Side-chain changes at the interface of a nanobody with a PemK/MazF family toxin

The starting design was a 125-residue nanobody (VHH), modelled with all three of its CDR loops against a largely hydrophobic surface of its target, a PemK/MazF family toxin from a type II toxin-antitoxin system of Actinomycetes.

Target sequence: MTVTVKRGEIWRACVPYNEDPANGKERFVVVLGASPQGREEDEVVLVAPITSFGDGGRCRNGDVPILNWRNVTGLNKASWIRARRVWGANPNALVGSSPAGSVETGTMDQVLATIAEFF

Starting sequence: QVQLVESGGGLVQAGGSLRLSCAASGRTDISFITGWFRQAPGKEREFVAAIIWILEITYYADSVKGRFTISRDNAKNTVYLQMNSLKPEDTAVYYCAAKSAPSRGPTSPENYKYWGQGTQVTVSS

A model of the two together, with the target as the first chain:
């Protein structure tokens, strides 16, 4: 099944553990864009992880708040986009057939500005 | 395995223009950052410009802002550097470089994994 994604969409994705990359867990991510290479196996979706900063975590420079997180299916707490943790994912790592929601345009503008400033 | 091949270098008089090309072959996962660096004889390699491929976010060294434009052509897996209003101090070997994931910013050569062989740009008075 080919998954079609758009910038700003929030998806669950399988994210490998740092210390054990053969395993991982599902986390929410926001889609920043996709490579339009025309072959599914070569496609890359650029994503940033979403976090609520559970026990032991805290907001860092570059974390962007999702102001209307209550409108996103599955987000149960105030949540942030970790704009400095961008990576390329295989589209098949995205879970399900539809996104959990989308971030507001202003939030995405802030994410892109943070990426531009950080790098 | 990614191979980068630069082209478009040459001799041009001051005030002129050149367009450099960086063609990527192999895997297409150079999609995060492609950058241009240059090195004049006796000097260290310096950052010129970079683009985050998927996002089309661009970065420029202060010395080239307003004169150089980096762009991409997805259909050809190619990144371009349009160099206008060239000056003798732009004379250098220009290198294309790519990295597949962010860890640091686009301006330090040590952050890039893949490099081309370079193309000479010479700007005469």
């Amino acid at each position: 099944m080919t998954v079609t994604v758009k910038r700003g969409e929030i998806w669950r994705a399988c994210v490998p553990y740092n210390e054990d990359p053969a395993n991982g867990k599902e986390r929410f991510v926001v889609v920043l864009g996709a490579s339009p290479q025309g072959r599914e196996e070569d496609e890359v979706v650029l994503v940033a992880p979403i976090t609520s900063f559970g026990d032991g975590g805290r907001c860092r420079n570059g974390d962007v708040p999702i102001l209307n997180w209550r409108n996103v299916t599955g987000l149960n707490k105030a949540s942030w986009i970790r704009a400095r943790r961008v990576w390329g994912a295989n589209p098949n790592a995205l879970v399900g057939s539809s996104p959990a929601g989308s971030v507001e345009t202003g939030t995405m503008d802030q994410v892109l500005a943070t990426i531009a400033e950080f790098f | 395995q990614v191979q980068l091949v630069e082209s478009g270098g040459g001799l041009v008089q001051a005030g002129g223009s050149l367009r450099l090309s960086c063609a990527a072959s192999g895997r297409t996962d150079i999609s995060f950052i492609t950058g241009w660096f240059r090195q004049a004889p006796g000097k260290e390699r310096e950052f010129v410009a970079a683009i985050i491929w998927i996002l089309e976010i661009t970065y420029y060294a202060d010395s080239v802002k307003g004169r150089f434009t980096i762009s991409r052509d997805n259909a050809k897996n190619t990144v371009y550097l349009q160099m206008n209003s060239l000056k003798p101090e732009d004379t250098a070997v220009y290198y294309c470089a790519a990295k597949s994931a962010p860890s640091r910013g686009p301006t330090s050569p040590e952050n890039y994994k893949y490099w081309g062989q370079g193309t000479q740009v010479t700007v005469s008075s």

Residues were numbered sequentially along each chain, not by an antibody scheme. In CDR2, I54 lay over target G33, A34, S35 and L46, while L55 bridged the target's strand residues L32 and L46 and its helix residues L112 and I115. Binder I57 and Y59 followed that helix, with Y59 hydrogen bonding to the backbone of target I115 and reaching the terminal F119. In CDR1, F32 rested on target L46. In CDR3, P102 met target V86 and F119, and P106 also met F119. Structures and binding outcomes alike were a computational model's predictions, not measurements. Each step mutated the best design so far, called the parent sequence.

The first step changed T to I at position 28 and L to T at position 55. T28 had only grazed target Q37 and D42, whereas L55 had sat among target L32, L46, L112 and I115. Following these mutations, the target was predicted to be bound far worse than by the parent sequence. No reliable pose emerged. A short, polar threonine probably suited that aliphatic patch poorly, although the two mutations were not separated.

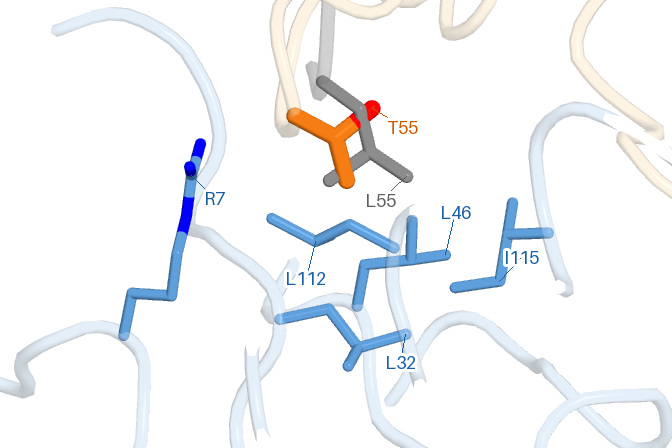
L to T at position 55, with the old side chain in gray, the new one in orange and target R7, L32, L46, L112 and I115 in blue. In every panel, a dashed line is a polar contact in that particular model; the text goes by what most predictions agree on, which may be fewer bonds.

The second step changed G to D at position 105, a CDR3 residue in faint contact with target F119. There was reason to expect that this made binding weaker. The binder could not be placed with confidence. Aspartate may have brought an unwelcome charge near the aromatic ring, or restricted a backbone that needed glycine's flexibility.

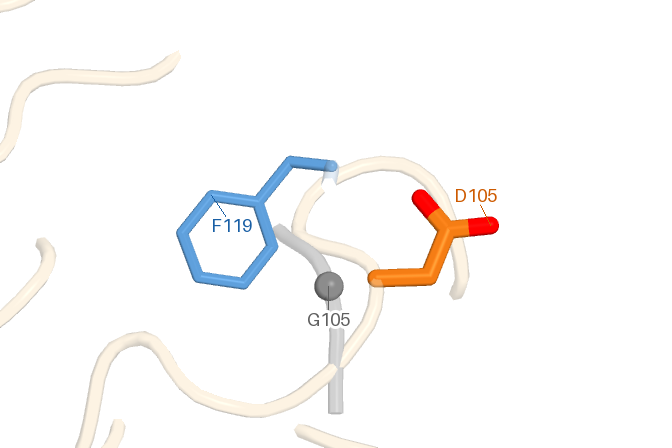
G to D at position 105, beside target F119.

The third step changed R to K at position 104, which had likewise just brushed target F119. For binding to the target, the mutation was predicted to be neutral, and it was not kept. The lysine found no lasting partner, and binder I57 lost contact with target L112. The arginine apparently contributed little in this setting.

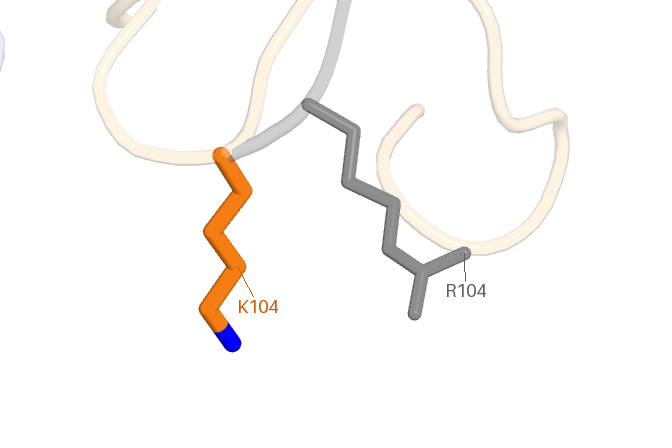
R to K at position 104, with no target residue near enough to be drawn.

The fourth step changed D to S at position 29 in CDR1 and P to A at position 106 in CDR3. D29 had made no consistent contact, while P106 had leaned on target F119. The predicted effect was that binding became stronger, and this variant became the parent sequence. S29 lay against target D42 and hydrogen bonded to its backbone. A106 made no stable contact and binder I57 left target L112, but binder R104 now rested on target F118. Removing a negative charge near the target's acidic loop plausibly helped, though neither mutation could be credited alone.

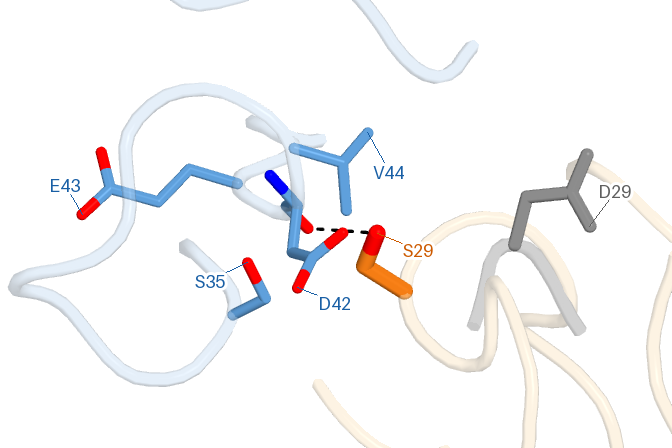
D to S at position 29, with target S35, D42, E43 and V44.

The fifth step again changed R to K at position 104, where the arginine now lay on target F118. Following this mutation, the target was expected to be bound about as well as by the parent sequence, which was retained. The lysine only skimmed target F119, suggesting that the packing against F118 was worth little by itself.

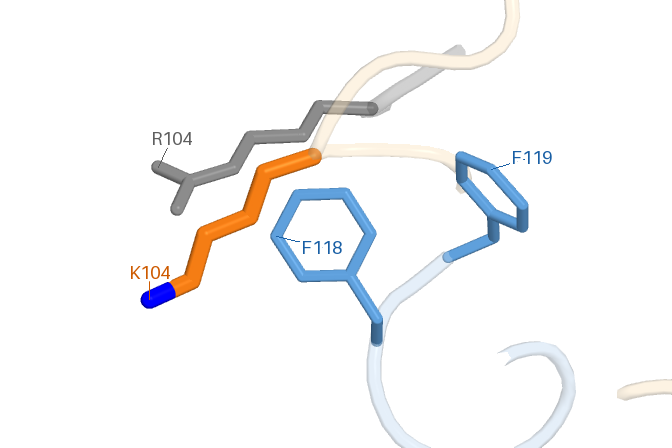
R to K at position 104, with target F118 and F119.

The sixth step changed I to Y at position 57 and P to T at position 102. I57 had contacted target I115 and A116, and P102 had contacted target V86 and F119. There was reason to expect much weaker binding from this pair. The model gave no dependable pose. Tyrosine may have been too bulky against the helix, and threonine may have altered the shape of CDR3.

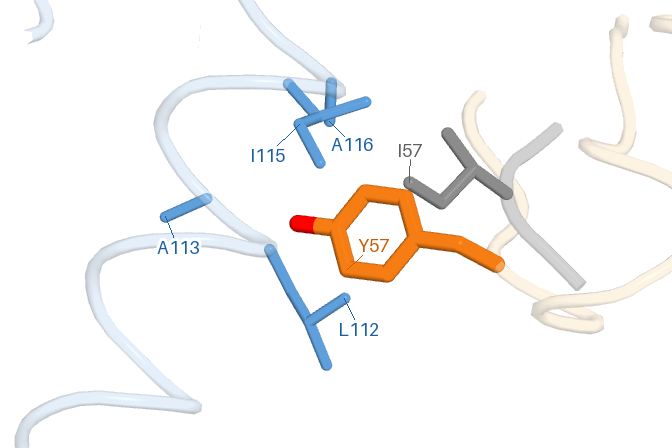
I to Y at position 57, with target L112, A113, I115 and A116.

The seventh step changed I to V at position 52 in CDR2 and S to Y at position 103 in CDR3. Both old residues had lightly touched target F119, and I52 had also grazed target I115. For binding, the combination was predicted to be strongly detrimental. With no trustworthy pose, contacts could not explain the loss, though a large ring at position 103 might have crowded the region around target F119.

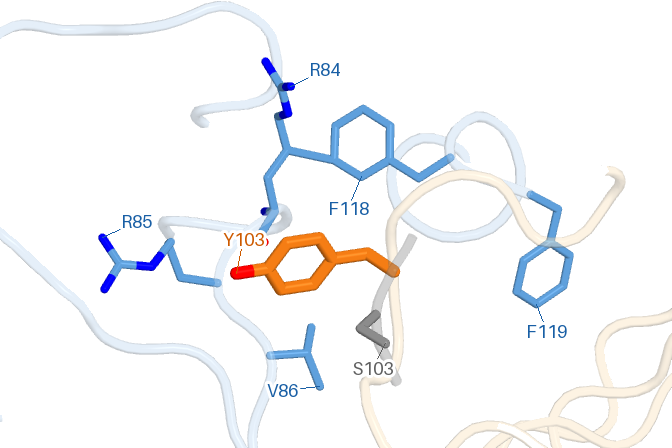
S to Y at position 103, with target R84, R85, V86, F118 and F119.

The eighth step changed F to D at position 32, whose ring had rested on target L46. The expected effect was that binding became weaker. No well-defined complex was obtained. The likely cause was the exchange of a hydrophobic contact for a carboxylate, which is costly to bury beside leucine.

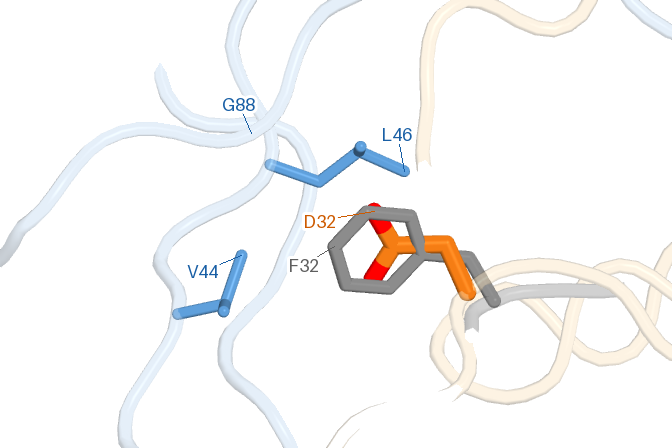
F to D at position 32, with target V44, L46 and G88.

The ninth step changed P to V at position 102, which had lain against target V86 and F119. Following this mutation, the target was predicted to be bound about as well as before, and the parent sequence stayed. The valine only brushed F119. Binder W53 gained contact with target P36, while binder R104 left target F118. Proline thus seemed replaceable by another small nonpolar residue.

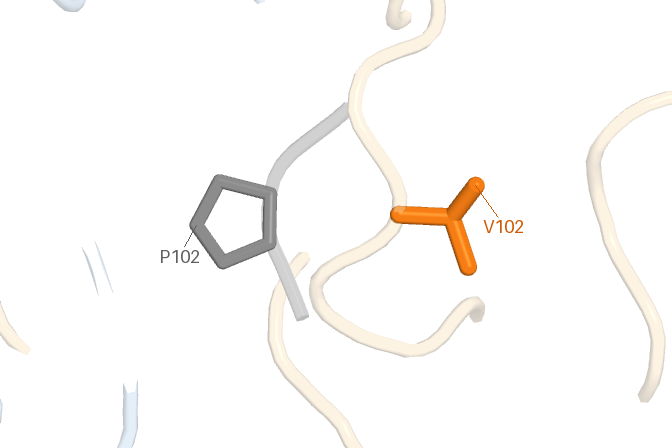
P to V at position 102, with the old binder laid onto the new pose and no target residue near enough to be drawn.

The tenth step changed S to V at position 100, a CDR3 residue without consistent target contact. There was reason to expect that this made binding stronger, and it was carried forward. The valine also stayed clear of the target, but binder R104 gained a hydrogen bond to the backbone of target F118. The benefit was presumably indirect, with the branched side chain steadying the loop.

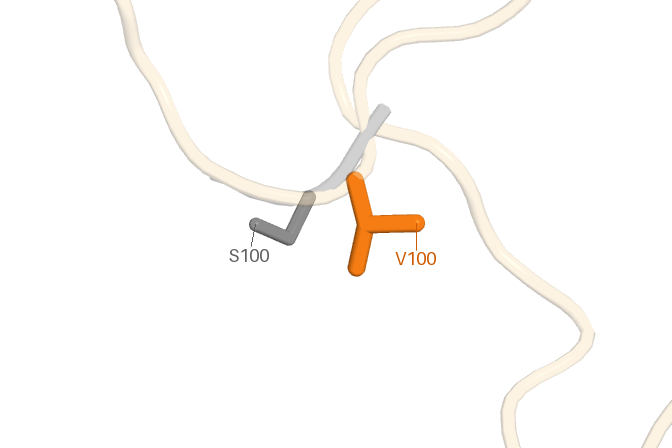
S to V at position 100, with no target residue near enough to be drawn.

The eleventh step changed P to N at position 102, which still contacted target V86 and F119. For binding, this was computed to be strongly detrimental. The asparagine hardly reached V86, and binder R104 lost both its packing and its hydrogen bond with target F118. Binder Y59 moved its hydrogen bond from target A116 to I115, and binder I52 met target F119. Since valine had been tolerated, polarity seemed a likelier cause than the loss of the proline ring.

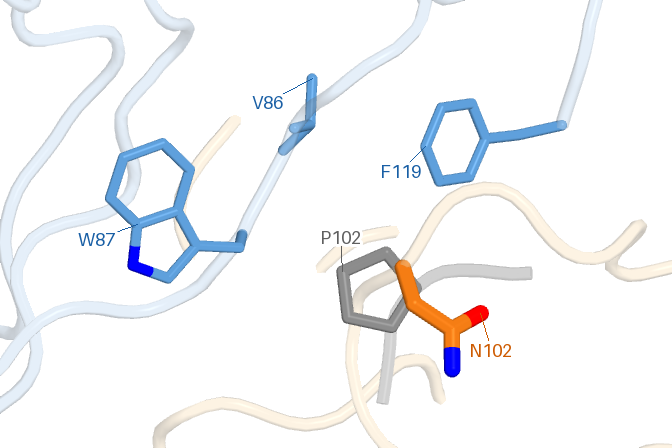
P to N at position 102, with target V86, W87 and F119.

The twelfth step changed I to D at position 30 and I to V at position 54. I30 had grazed target S35 and D42, while I54 had covered target G33, A34, V44 and L46. The predicted effect was that binding became much weaker. D30 made no lasting contact, and V54 kept only G33 and A34. Binder S29 and F32 met target V44, binder I52 replaced F32 on target F119, and R104 lost its hydrogen bond. Both the shorter reach of valine and repulsion from the acidic loop could have contributed.

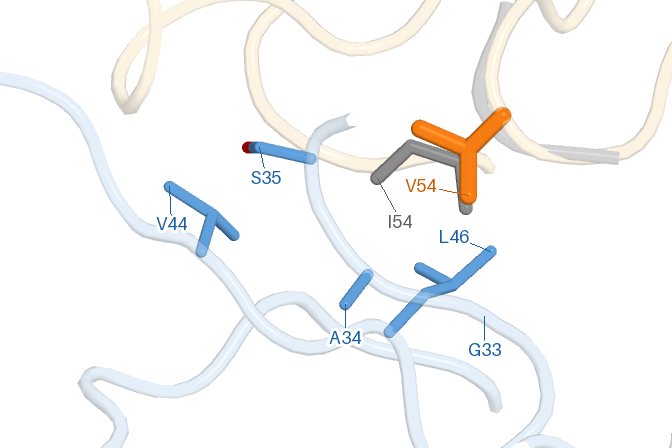
I to V at position 54, with target G33, A34, S35, V44 and L46.

The thirteenth step changed I to L at position 57 and R to H at position 104. I57 had rested on target I115 and A116, and R104 had packed against and hydrogen bonded to target F118. Following these mutations, the target was predicted to be bound far worse. L57 kept only I115, and H104 merely skimmed target F118 and F119. Binder Y59 and A106 lost hydrogen bonds to the backbone of target A116 and F119, respectively, and I52 again replaced F32 on F119. Although binder S29 engaged target D42, the hold on the target's C-terminal end appeared to have loosened.

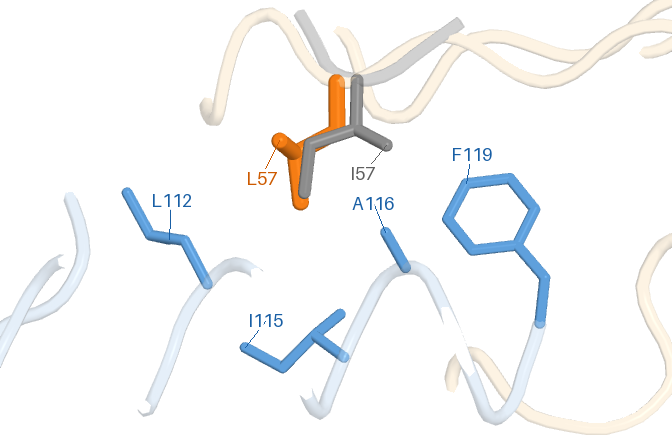
I to L at position 57, with target L112, I115, A116 and F119.

The fourteenth step changed I to V at position 30, which had lain loosely by target S35 and D42, and I to L at position 57, which had contacted target I115 and A116. There was reason to expect much weaker binding. V30 had no stable partner, while L57 kept both helix contacts. Binder S29 gained contacts with target E41 and D42, as did binder W53 with target S35. However, binder F32 left target F119, and the hydrogen bonds from R104 and A106 disappeared. Leucine may have shifted the binder along the helix, but it was never tested alone.

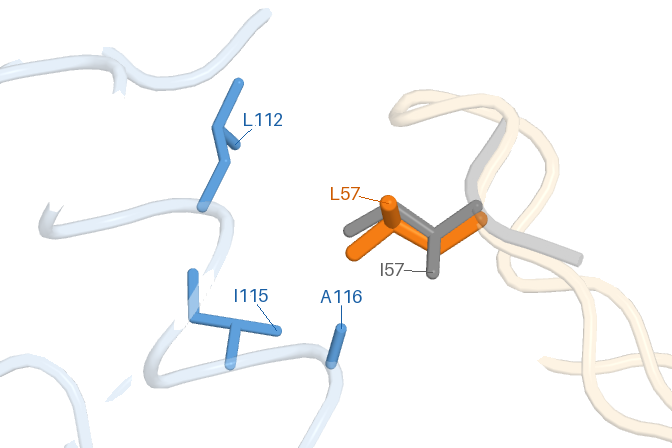
I to L at position 57, with target L112, I115 and A116.

The fifteenth step changed W to Y at position 53 in CDR2 and K to L at position 99 in CDR3. Neither old residue had touched the target consistently. For binding, the pair was predicted to be beneficial, and both mutations entered the parent sequence. Y53 and the framework residue R72 settled against target P36, while L99 stayed off the target and binder L55 lost target L112. Aromatic rings pack well against proline, which may explain the gain, although an effect of L99 on CDR3 remained possible.

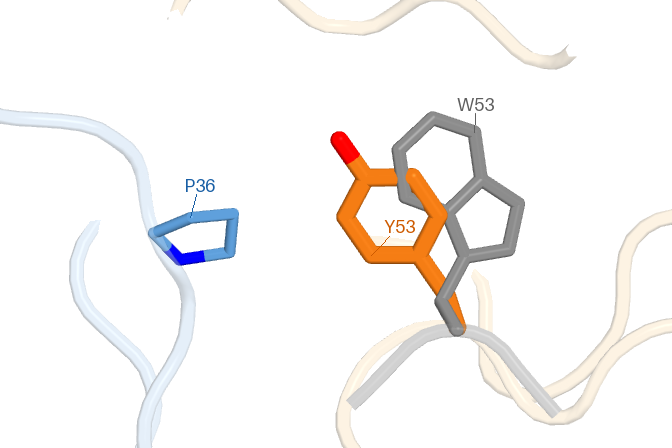
W to Y at position 53, beside target P36.

The sixteenth step changed F to L at position 32 and I to V at position 57. F32 had spanned target L46, V86 and F119, and I57 had contacted target I115 and A116. The expected effect was that binding became much weaker. L32 in the binder reached only target V44 and L46, and V57 only target A116. Binder I54 left target V44, R72 left target P36, and R104 lost its hydrogen bond. The smaller side chains probably left the hydrophobic interface underfilled.

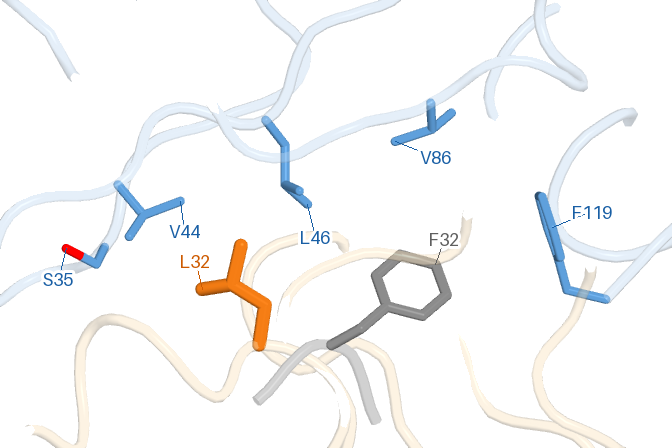
F to L at position 32, with target S35, V44, L46, V86 and F119.

The seventeenth step changed I to F at position 30, which had lightly touched target S35, Q37, D42 and V44. Following this mutation, the target was predicted to be bound about as well as by the parent sequence, which was retained. The ring lay on target S35 and P36, and binder S29 met target D42, but these peripheral contacts apparently added little.

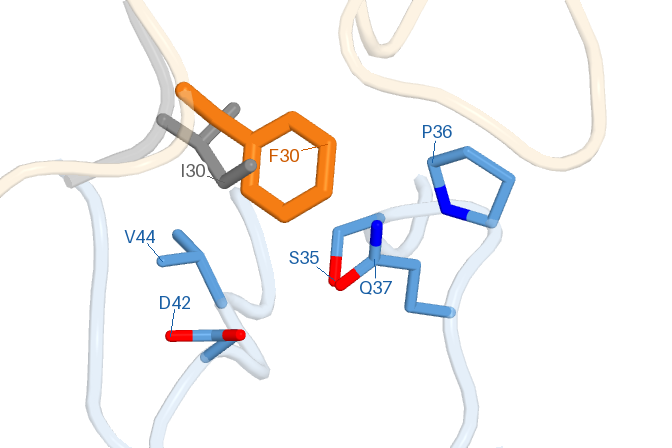
I to F at position 30, with target S35, P36, Q37, D42 and V44.

The best design was therefore that of the fifteenth step, which was predicted to bind far better than the start, with a confidently modelled interface. It carried D to S at position 29, W to Y at position 53, K to L at position 99, S to V at position 100 and P to A at position 106.

Final sequence: QVQLVESGGGLVQAGGSLRLSCAASGRTSISFITGWFRQAPGKEREFVAAIIYILEITYYADSVKGRFTISRDNAKNTVYLQMNSLKPEDTAVYYCAALVAPSRGATSPENYKYWGQGTQVTVSS

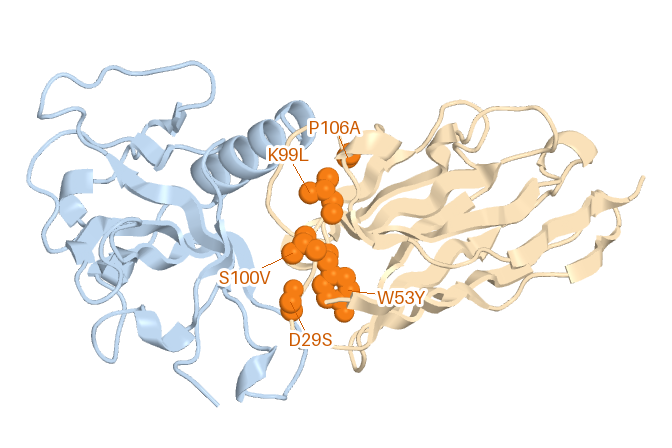
The whole final complex, with the target in pale blue, the binder in pale orange and the side chains that differ from the start as orange spheres.

Overall, the predictions favored a closely fitted hydrophobic core. On the binder, this meant an aromatic F32 against target L46, V86 and F119, full-sized aliphatic residues at positions 54, 55 and 57 across the target's strands and helix, and proline or valine at position 102. Around this core, binder Y59, R104 and A106 hydrogen bonded to the backbone of target A116, F118 and F119, respectively. Binder T28 hydrogen bonded to target D42, and binder Y53 and R72 lay on target P36. The predictions disfavored aspartate at positions 32 and 105 and a polar residue at 102. On the evidence of paired mutations only, they also disfavored acidic residues at 29 and 30 and shorter or reshaped side chains at 32, 54, 55 and 57. They favored leaving the core intact while adjusting its rim and the CDR3 residues behind it, as with valine at position 100.